# Substitutions in a minibinder against a DUF736 domain-containing protein

Target, a DUF736 domain-containing protein from Hyphomicrobiales: MAVIGEFTTSGNTILGTVRTLTVGFKARLNPIDRTSRDAPDFRVMSGTAEVGAAWKSTSSDGEPYISVKLDDPSFPAPITAALWPSETDGDYALVWSRQKRDG

Starting minibinder: SLSRREIRRILRQYARHSPEARRVARRAERYIREGRLRRAIRAVRRLIAQAERYADEEPHKFTPYYFRFKRILKQLEAQ

Predicted complex (target, then binder):
């Protein structure tokens, strides 16, 4: 796994930075009212650019996390990651993991 | 800030995942209980490394433990 971002809660928004080897930007998760079961809980913005969406989820052990998908024409590929509560209350780490292959 | 009860609960929950997890978690719990600060820090650093390796295989299961152990370490280092 790799930590590719650090985020903090500010009111109803979650904001921070994303940094990989080739991609770096400030990001804001803005809550949205869901229109369906599959609709995201957050729109991900960098300035005026919409760069992704996020969904509240729960792990098998009952831990809350936020599933994040980032995609923009300037990215070589979409980034799928998760926000996990980190070592400080109100903070999250954006964690990326290589997808396992089924054989 | 985590209480001693909360730290014990996290360590015992983690210990149930494998014999290796149990061994390192029991050592950390013992050193924390005995007030052996430097050894407790070392044992928690081993838990962090172990949880990171486990999270490479099962990210959703073990990533929470990685951050919980980092929180415990931060608390121990502040003493």
């Amino acid at each position: 796994m790799a930590v590719i971002g650090e985020f903090t809660t500010s009111g109803n928004t979650i904001l921070g930075t994303v940094r990989t080897l080739t991609v770096g930007f400030k990001a804001r998760l803005n809550p949205i009212d869901r229109t369906s079961r599959d609709a995201p809980d957050f729109r991900v913005m960098s300035g005026t650019a919409e760069v992704g969406a996020a969904w509240k989820s729960t792990s098998s052990d009952g831990e809350p996390y936020i599933s994040v998908k980032l995609d923009d024409p300037s990215f070589p590929a979409p980034i799928t990651a998760a926000l996990w509560p980190s070592e400080t209350d109100g903070d999250y780490a954006l964690v990326w993991s290589r997808q396992k292959r089924d054989g | 800030s985590l209480s001693r009860r909360e730290i014990r609960r996290i360590l015992r929950q983690y210990a149930r995942h494998s014999p290796e997890a149990r061994r390192v978690a029991r050592r950390a719990e013992r050193y924390i209980r005995e007030g052996r600060l430097r050894r407790a820090i070392r044992a928690v650093r081993r838990l962090i490394a172990q949880a990171e390796r486990y999270a490479d295989e099962e990210p959703h299961k073990f990533t929470p433990y990685y951050f919980r152990f980092k929180r415990i370490l931060k608390q121990l280092e502040a003493q």

All structures and effects described here are computational predictions, and none has been checked by experiment.

## Helices 3 and 4 at the target's N-terminus and strands

A55P/Y65K causes a large predicted loss relative to the starting design. Binder Ala55 and Tyr65 originally only graze target Met1 and Asp61, respectively, and the variant cannot be placed reliably. Proline may distort helix 3, although its effect cannot be separated from that of the lysine.

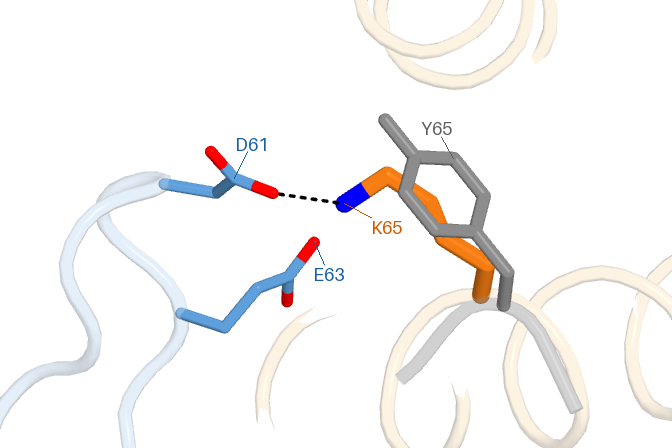
Y65K near target Asp61 and Glu63, with the old side chain in gray, the new one in orange and target residues in blue. Each close-up shows one of several predicted models, with close polar atoms joined by dashes; the text follows the consensus of the predictions, so the two can differ.

With D56W/Y66F, the modelled interface deteriorates. Binder Asp56 hydrogen-bonds to the backbone of target Met1, and binder Tyr66 rests against the same residue. The variant trades a small carboxylate for a bulky ring and removes the tyrosine hydroxyl, and no dependable binding mode emerges.

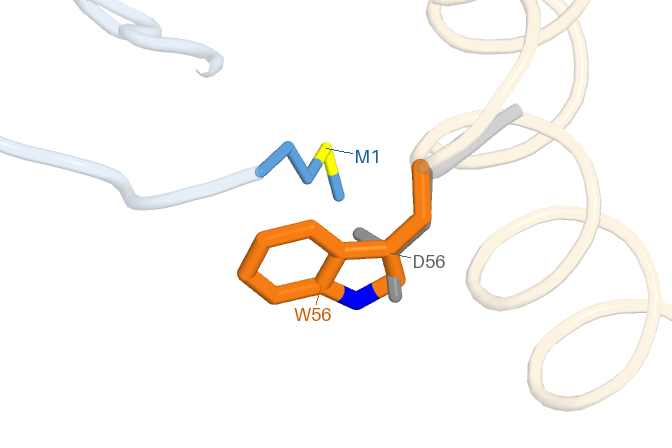
D56W beside target Met1.

P64T is disfavored by the calculation. Binder Pro64, in helix 4, lies against target Glu63 and Trp84, whereas the threonine variant has no well-defined position on the target. Proline's rigid, nonpolar ring probably suits both the local backbone and the tryptophan surface.

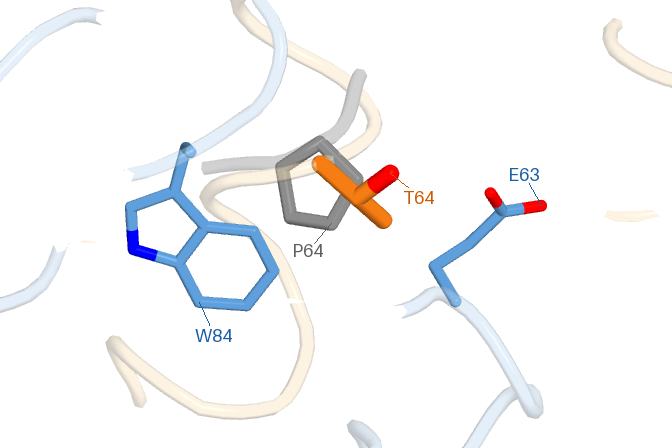
P64T with target Glu63 and Trp84.

For D56I/K70G, predicted affinity decreases sharply, and the placement is again uncertain. Isoleucine cannot reproduce the side-chain hydrogen bond to target Met1. Glycine removes the binder lysine that leans on target Glu87 and may also loosen helix 4.

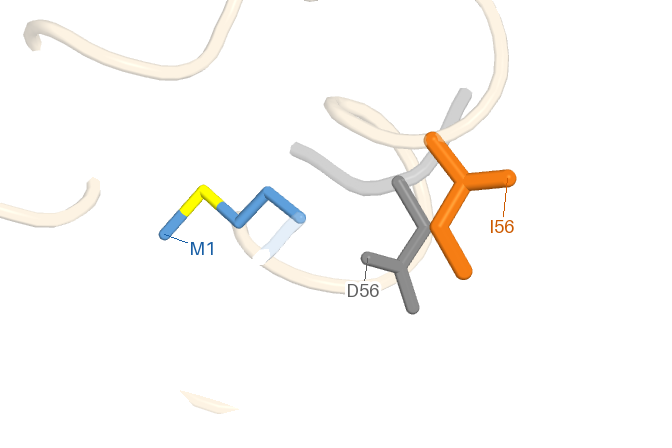
D56I next to target Met1.

The predicted effect of Y66F/F67H is strongly negative, with no reliable complex. Binder Phe67 normally covers target Trp84, Ser86, Ala93 and Val95. A smaller, more polar histidine is plausibly a poor match for this largely hydrophobic patch, though Y66F may also contribute.

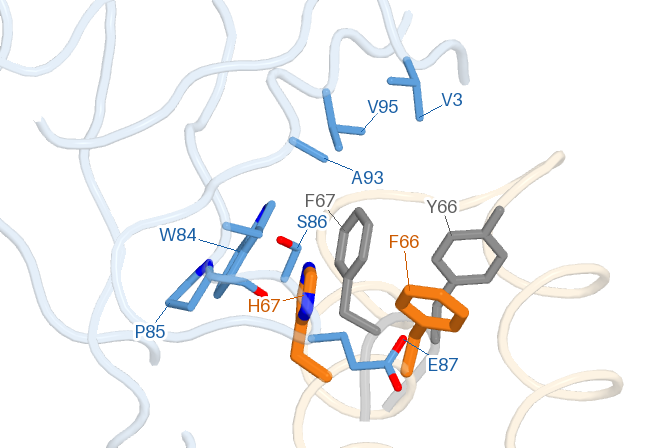
F67H and Y66F with target Val3, Trp84, Pro85, Ser86, Glu87, Ala93 and Val95.

## Contacts with the target's acidic residues

E57R/K70R leaves predicted affinity essentially unchanged. The binder's Arg70 adds a salt bridge to the existing contact with target Glu87, while position 57 in helix 3 loses its faint contact with target Lys100. The new bridge brings no net benefit in this pairing, and the starting design is retained.

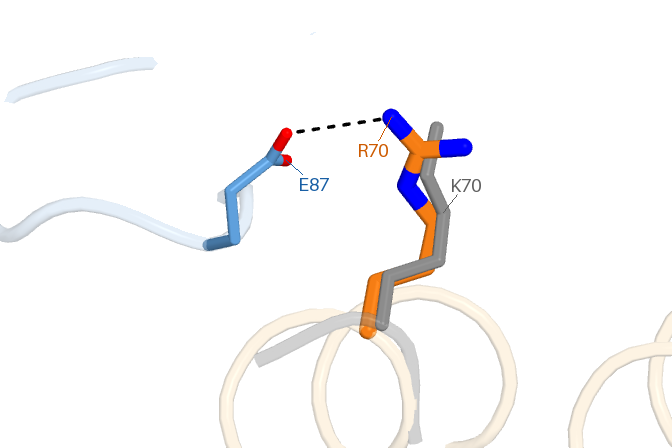
K70R beside target Glu87.

H17K yields a predicted gain. In helix 1, binder His17 only brushes target Asp61, but lysine forms a salt bridge with it. Greater reach and a dependable positive charge probably suit this acidic loop residue. The variant becomes the best design so far.

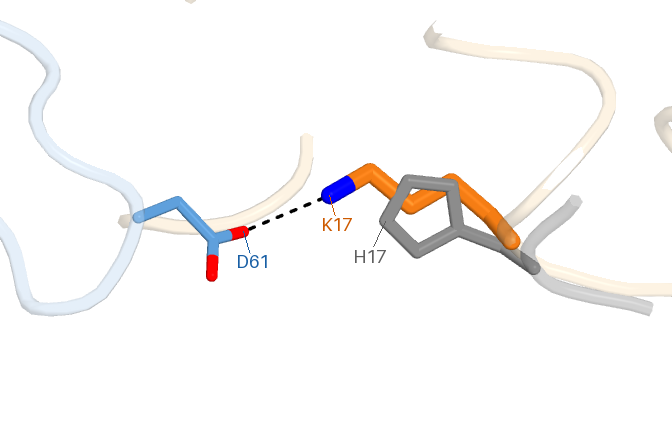
H17K with target Asp61.

With K17M/R68Q, the modelled interface deteriorates markedly. Both neutral replacements give up salt bridges, binder position 17 with target Asp61 and position 68 with target Glu63, leaving only marginal contact. A new hydrogen bond from binder Arg71 to the backbone of target Ser86 evidently does not compensate.

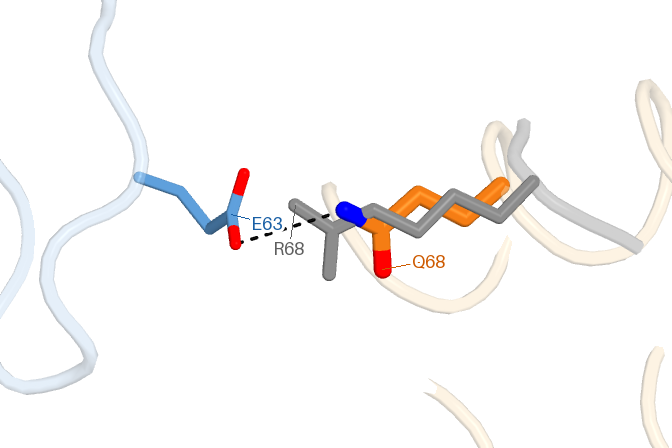
R68Q near target Glu63.

T63S/R68L is favored by the calculation and is carried forward alongside Lys17. The smaller binder Ser63 keeps contact with target Trp84 but leaves Val95. Binder Leu68 lies against target Glu63, whose salt bridge now comes from binder Arg9 in helix 1. Binder Tyr65 gains a hydrogen bond to target Asp61, and the bond from Arg71 to the Ser86 backbone appears here too. Position 68 thus need not be charged, perhaps because Arg9 can take over, but neither substitution can be credited alone.

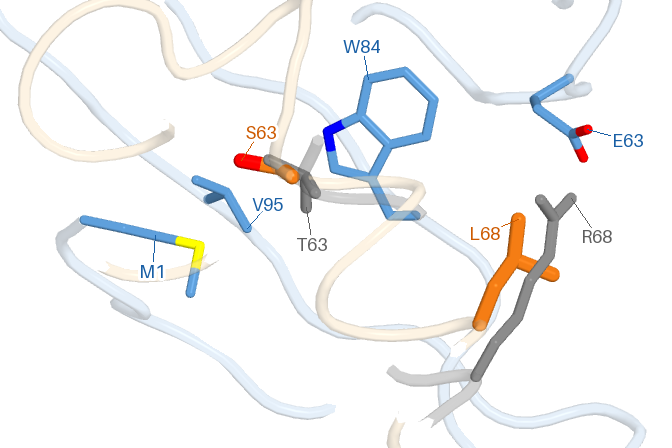
T63S and R68L with target Met1, Glu63, Trp84 and Val95.

Predicted affinity decreases substantially with E57S/R71K. Binder Lys71 keeps the contact with target Glu87 and the salt bridge to Asp89, but lacks arginine's hydrogen bond to the Ser86 backbone. Binder His60 also separates from target Tyr65, and Ser57 has no persistent partner. Position 57 made little contact before, so the likelier cause is losing arginine's branched head group, which can bond in several directions.

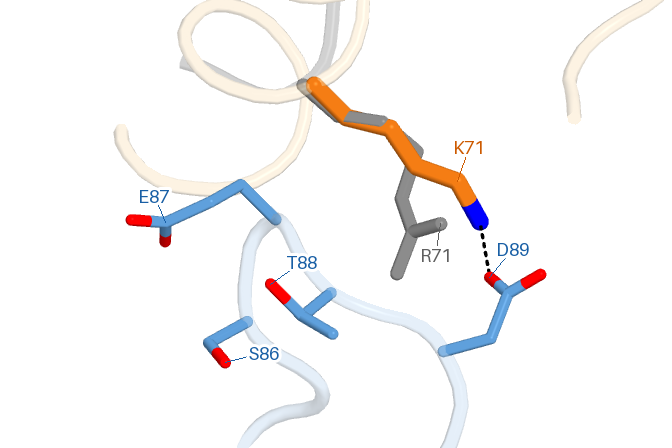
R71K with target Ser86, Glu87, Thr88 and Asp89.

## Around target Met1 and the Ser86–Asp89 loop

D56R produces a large predicted loss, and the binder can no longer be positioned with confidence. This single substitution isolates the aspartate that hydrogen-bonds to the backbone of target Met1. A short, negative acceptor appears to suit the target's N-terminus much better than a long, positive donor.

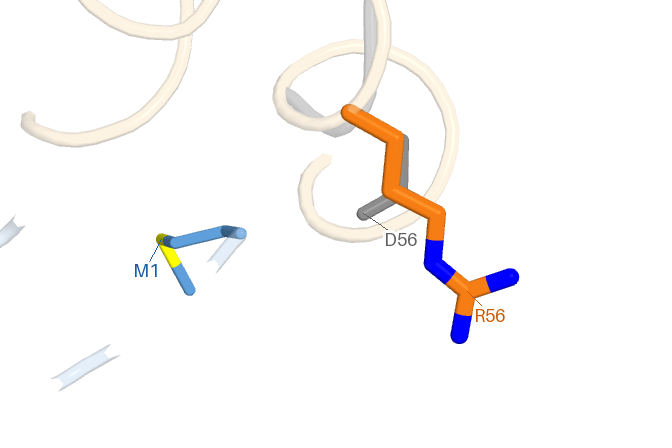
D56R near target Met1, with the variant superimposed on the earlier design's pose.

The predicted effect of K74N is negative. Binder Lys74, late in helix 4, lies along target Glu87 and hydrogen-bonds to Thr88, whereas asparagine only skims Glu87. It is probably too short to reach Thr88, and it offers this acidic loop no positive charge.

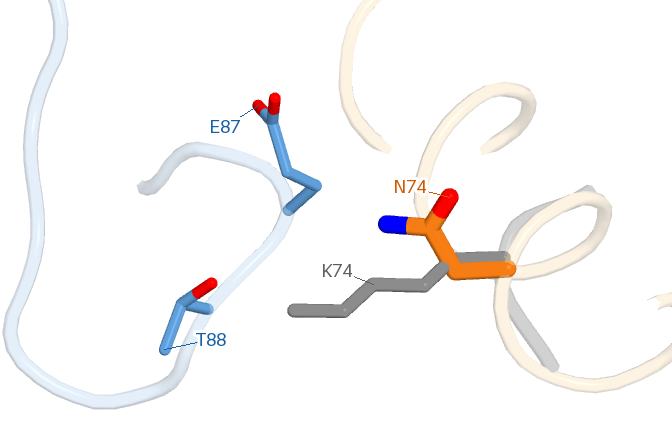
K74N with target Glu87 and Thr88.

With Q13N/K70R, the modelled interface improves, making this the best design so far. The shorter binder Asn13, in helix 1, gives up glutamine's hydrogen bond to the backbone of target Asp61. Arg70 retains the contact and salt bridge that Lys70 by now makes with target Glu87, and binder Ser63 shifts from target Trp84 to Val95. These contacts do not explain the gain, and K70R made no net difference in its earlier pairing.

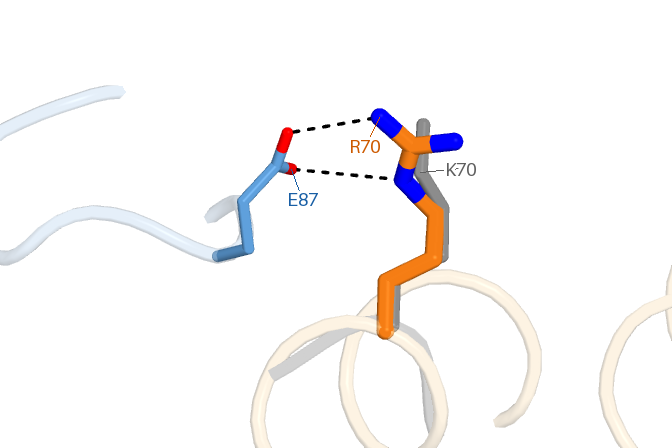
K70R next to target Glu87.

S63T/Y66F is strongly disfavored by the calculation. Binder Thr63 touches target Met1 and Trp84 as well as Val95, Phe66 stays against Met1, and Lys74 gains contact with target Glu87. However, binder His60 loses target Tyr65 and Trp84, and binder Phe67 loses Met1. The restored methyl group or the missing hydroxyl may shift helix 4 enough to disturb these neighbors.

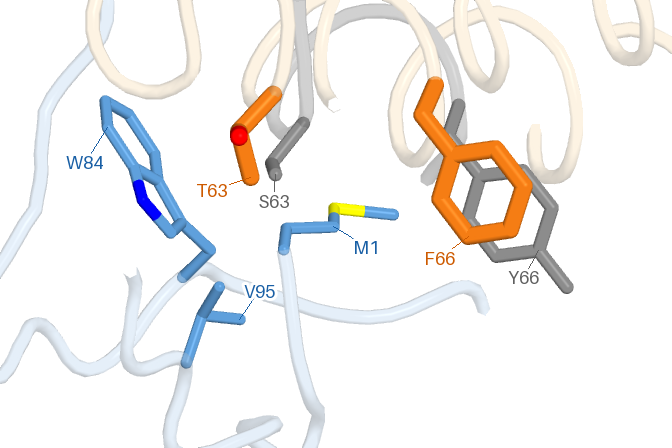
S63T and Y66F with target Met1, Trp84 and Val95.

For R70L/R71I, predicted affinity decreases steeply, and no trustworthy arrangement is found. The binder arginines supply salt bridges to target Glu87 and Asp89, along with the hydrogen bond to the Ser86 backbone. Aliphatic side chains can make none of these and are probably ill suited to so polar a loop.

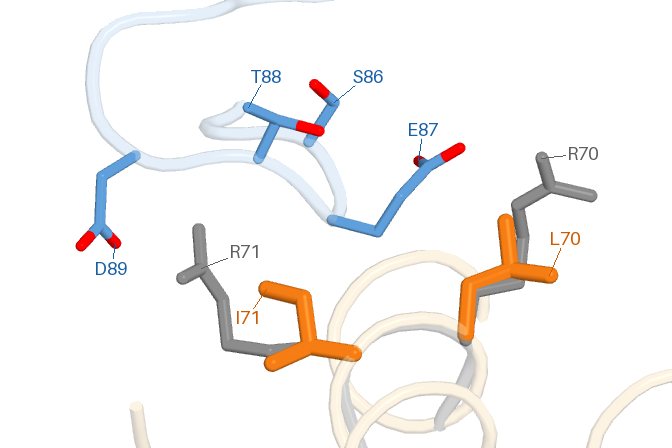
R70L and R71I with target Ser86, Glu87, Thr88 and Asp89, with the variant superimposed on the earlier design's pose.

D56Y/K74H brings a large predicted loss. Binder Tyr56 keeps only a glancing contact with target Met1 in place of the hydrogen bond, and His74 loses the bond to target Thr88 without finding a stable partner. Binder His60 also leaves target Tyr65 and Trp84, and Ser63 leaves target Val95. Removing polar anchors on both sides may unseat the helix between them.

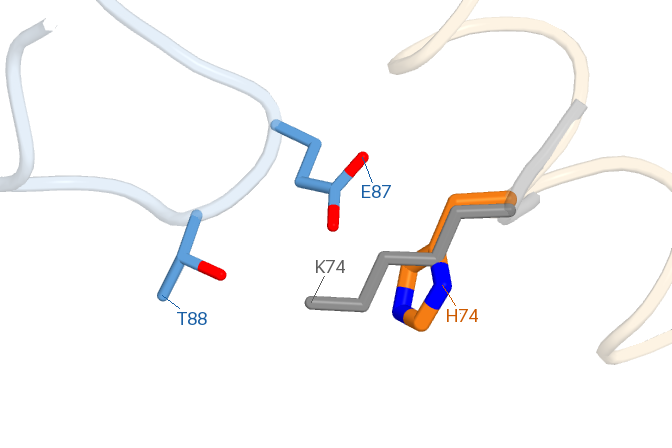
K74H near target Glu87 and Thr88.

## The complex and the target's preferences

The best design overall carries Q13N/H17K/T63S/R68L/K70R. The calculation favors it by a wide margin over the starting design, and its interface is modelled with confidence.

Final sequence: SLSRREIRRILRNYARKSPEARRVARRAERYIREGRLRRAIRAVRRLIAQAERYADEEPHKFSPYYFLFRRILKQLEAQ

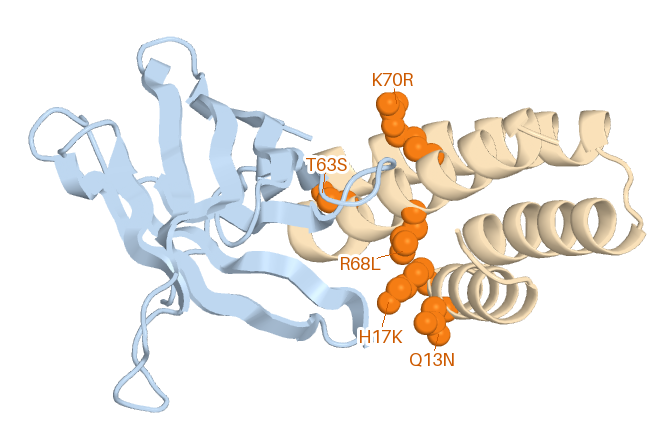
The whole final complex, with the target in pale blue, the binder in pale orange and side chains that differ from the start as orange spheres.

The predictions favor a binder that lays ring-shaped side chains across the target's strands. Binder Phe67 covers Trp84, Ala93 and Val95, Pro64 meets Glu63 and Trp84, and His60 rests on target Tyr65 and Trp84. A small serine at binder position 63 and a leucine at 68 are favored as a pair. At target Met1, the preference is for binder Asp56 as a hydrogen-bond acceptor, with Tyr66 alongside.

Around this center, the predictions favor long, positive side chains facing the target's acidic residues. Binder Lys17 pairs with Asp61, Arg9 with Glu63, and arginine or lysine at position 70 with Glu87. Binder Arg71 links Asp89 and the Ser86 backbone, and Lys74 reaches Thr88.

The clearest changes to avoid, each disfavored on its own, are arginine at binder position 56, threonine at 64 and asparagine at 74. Evidence from paired substitutions also argues against other replacements of Asp56, proline in helix 3, histidine at 67, phenylalanine at 66, lysine at 71, and uncharged side chains at positions 17, 70 and 71.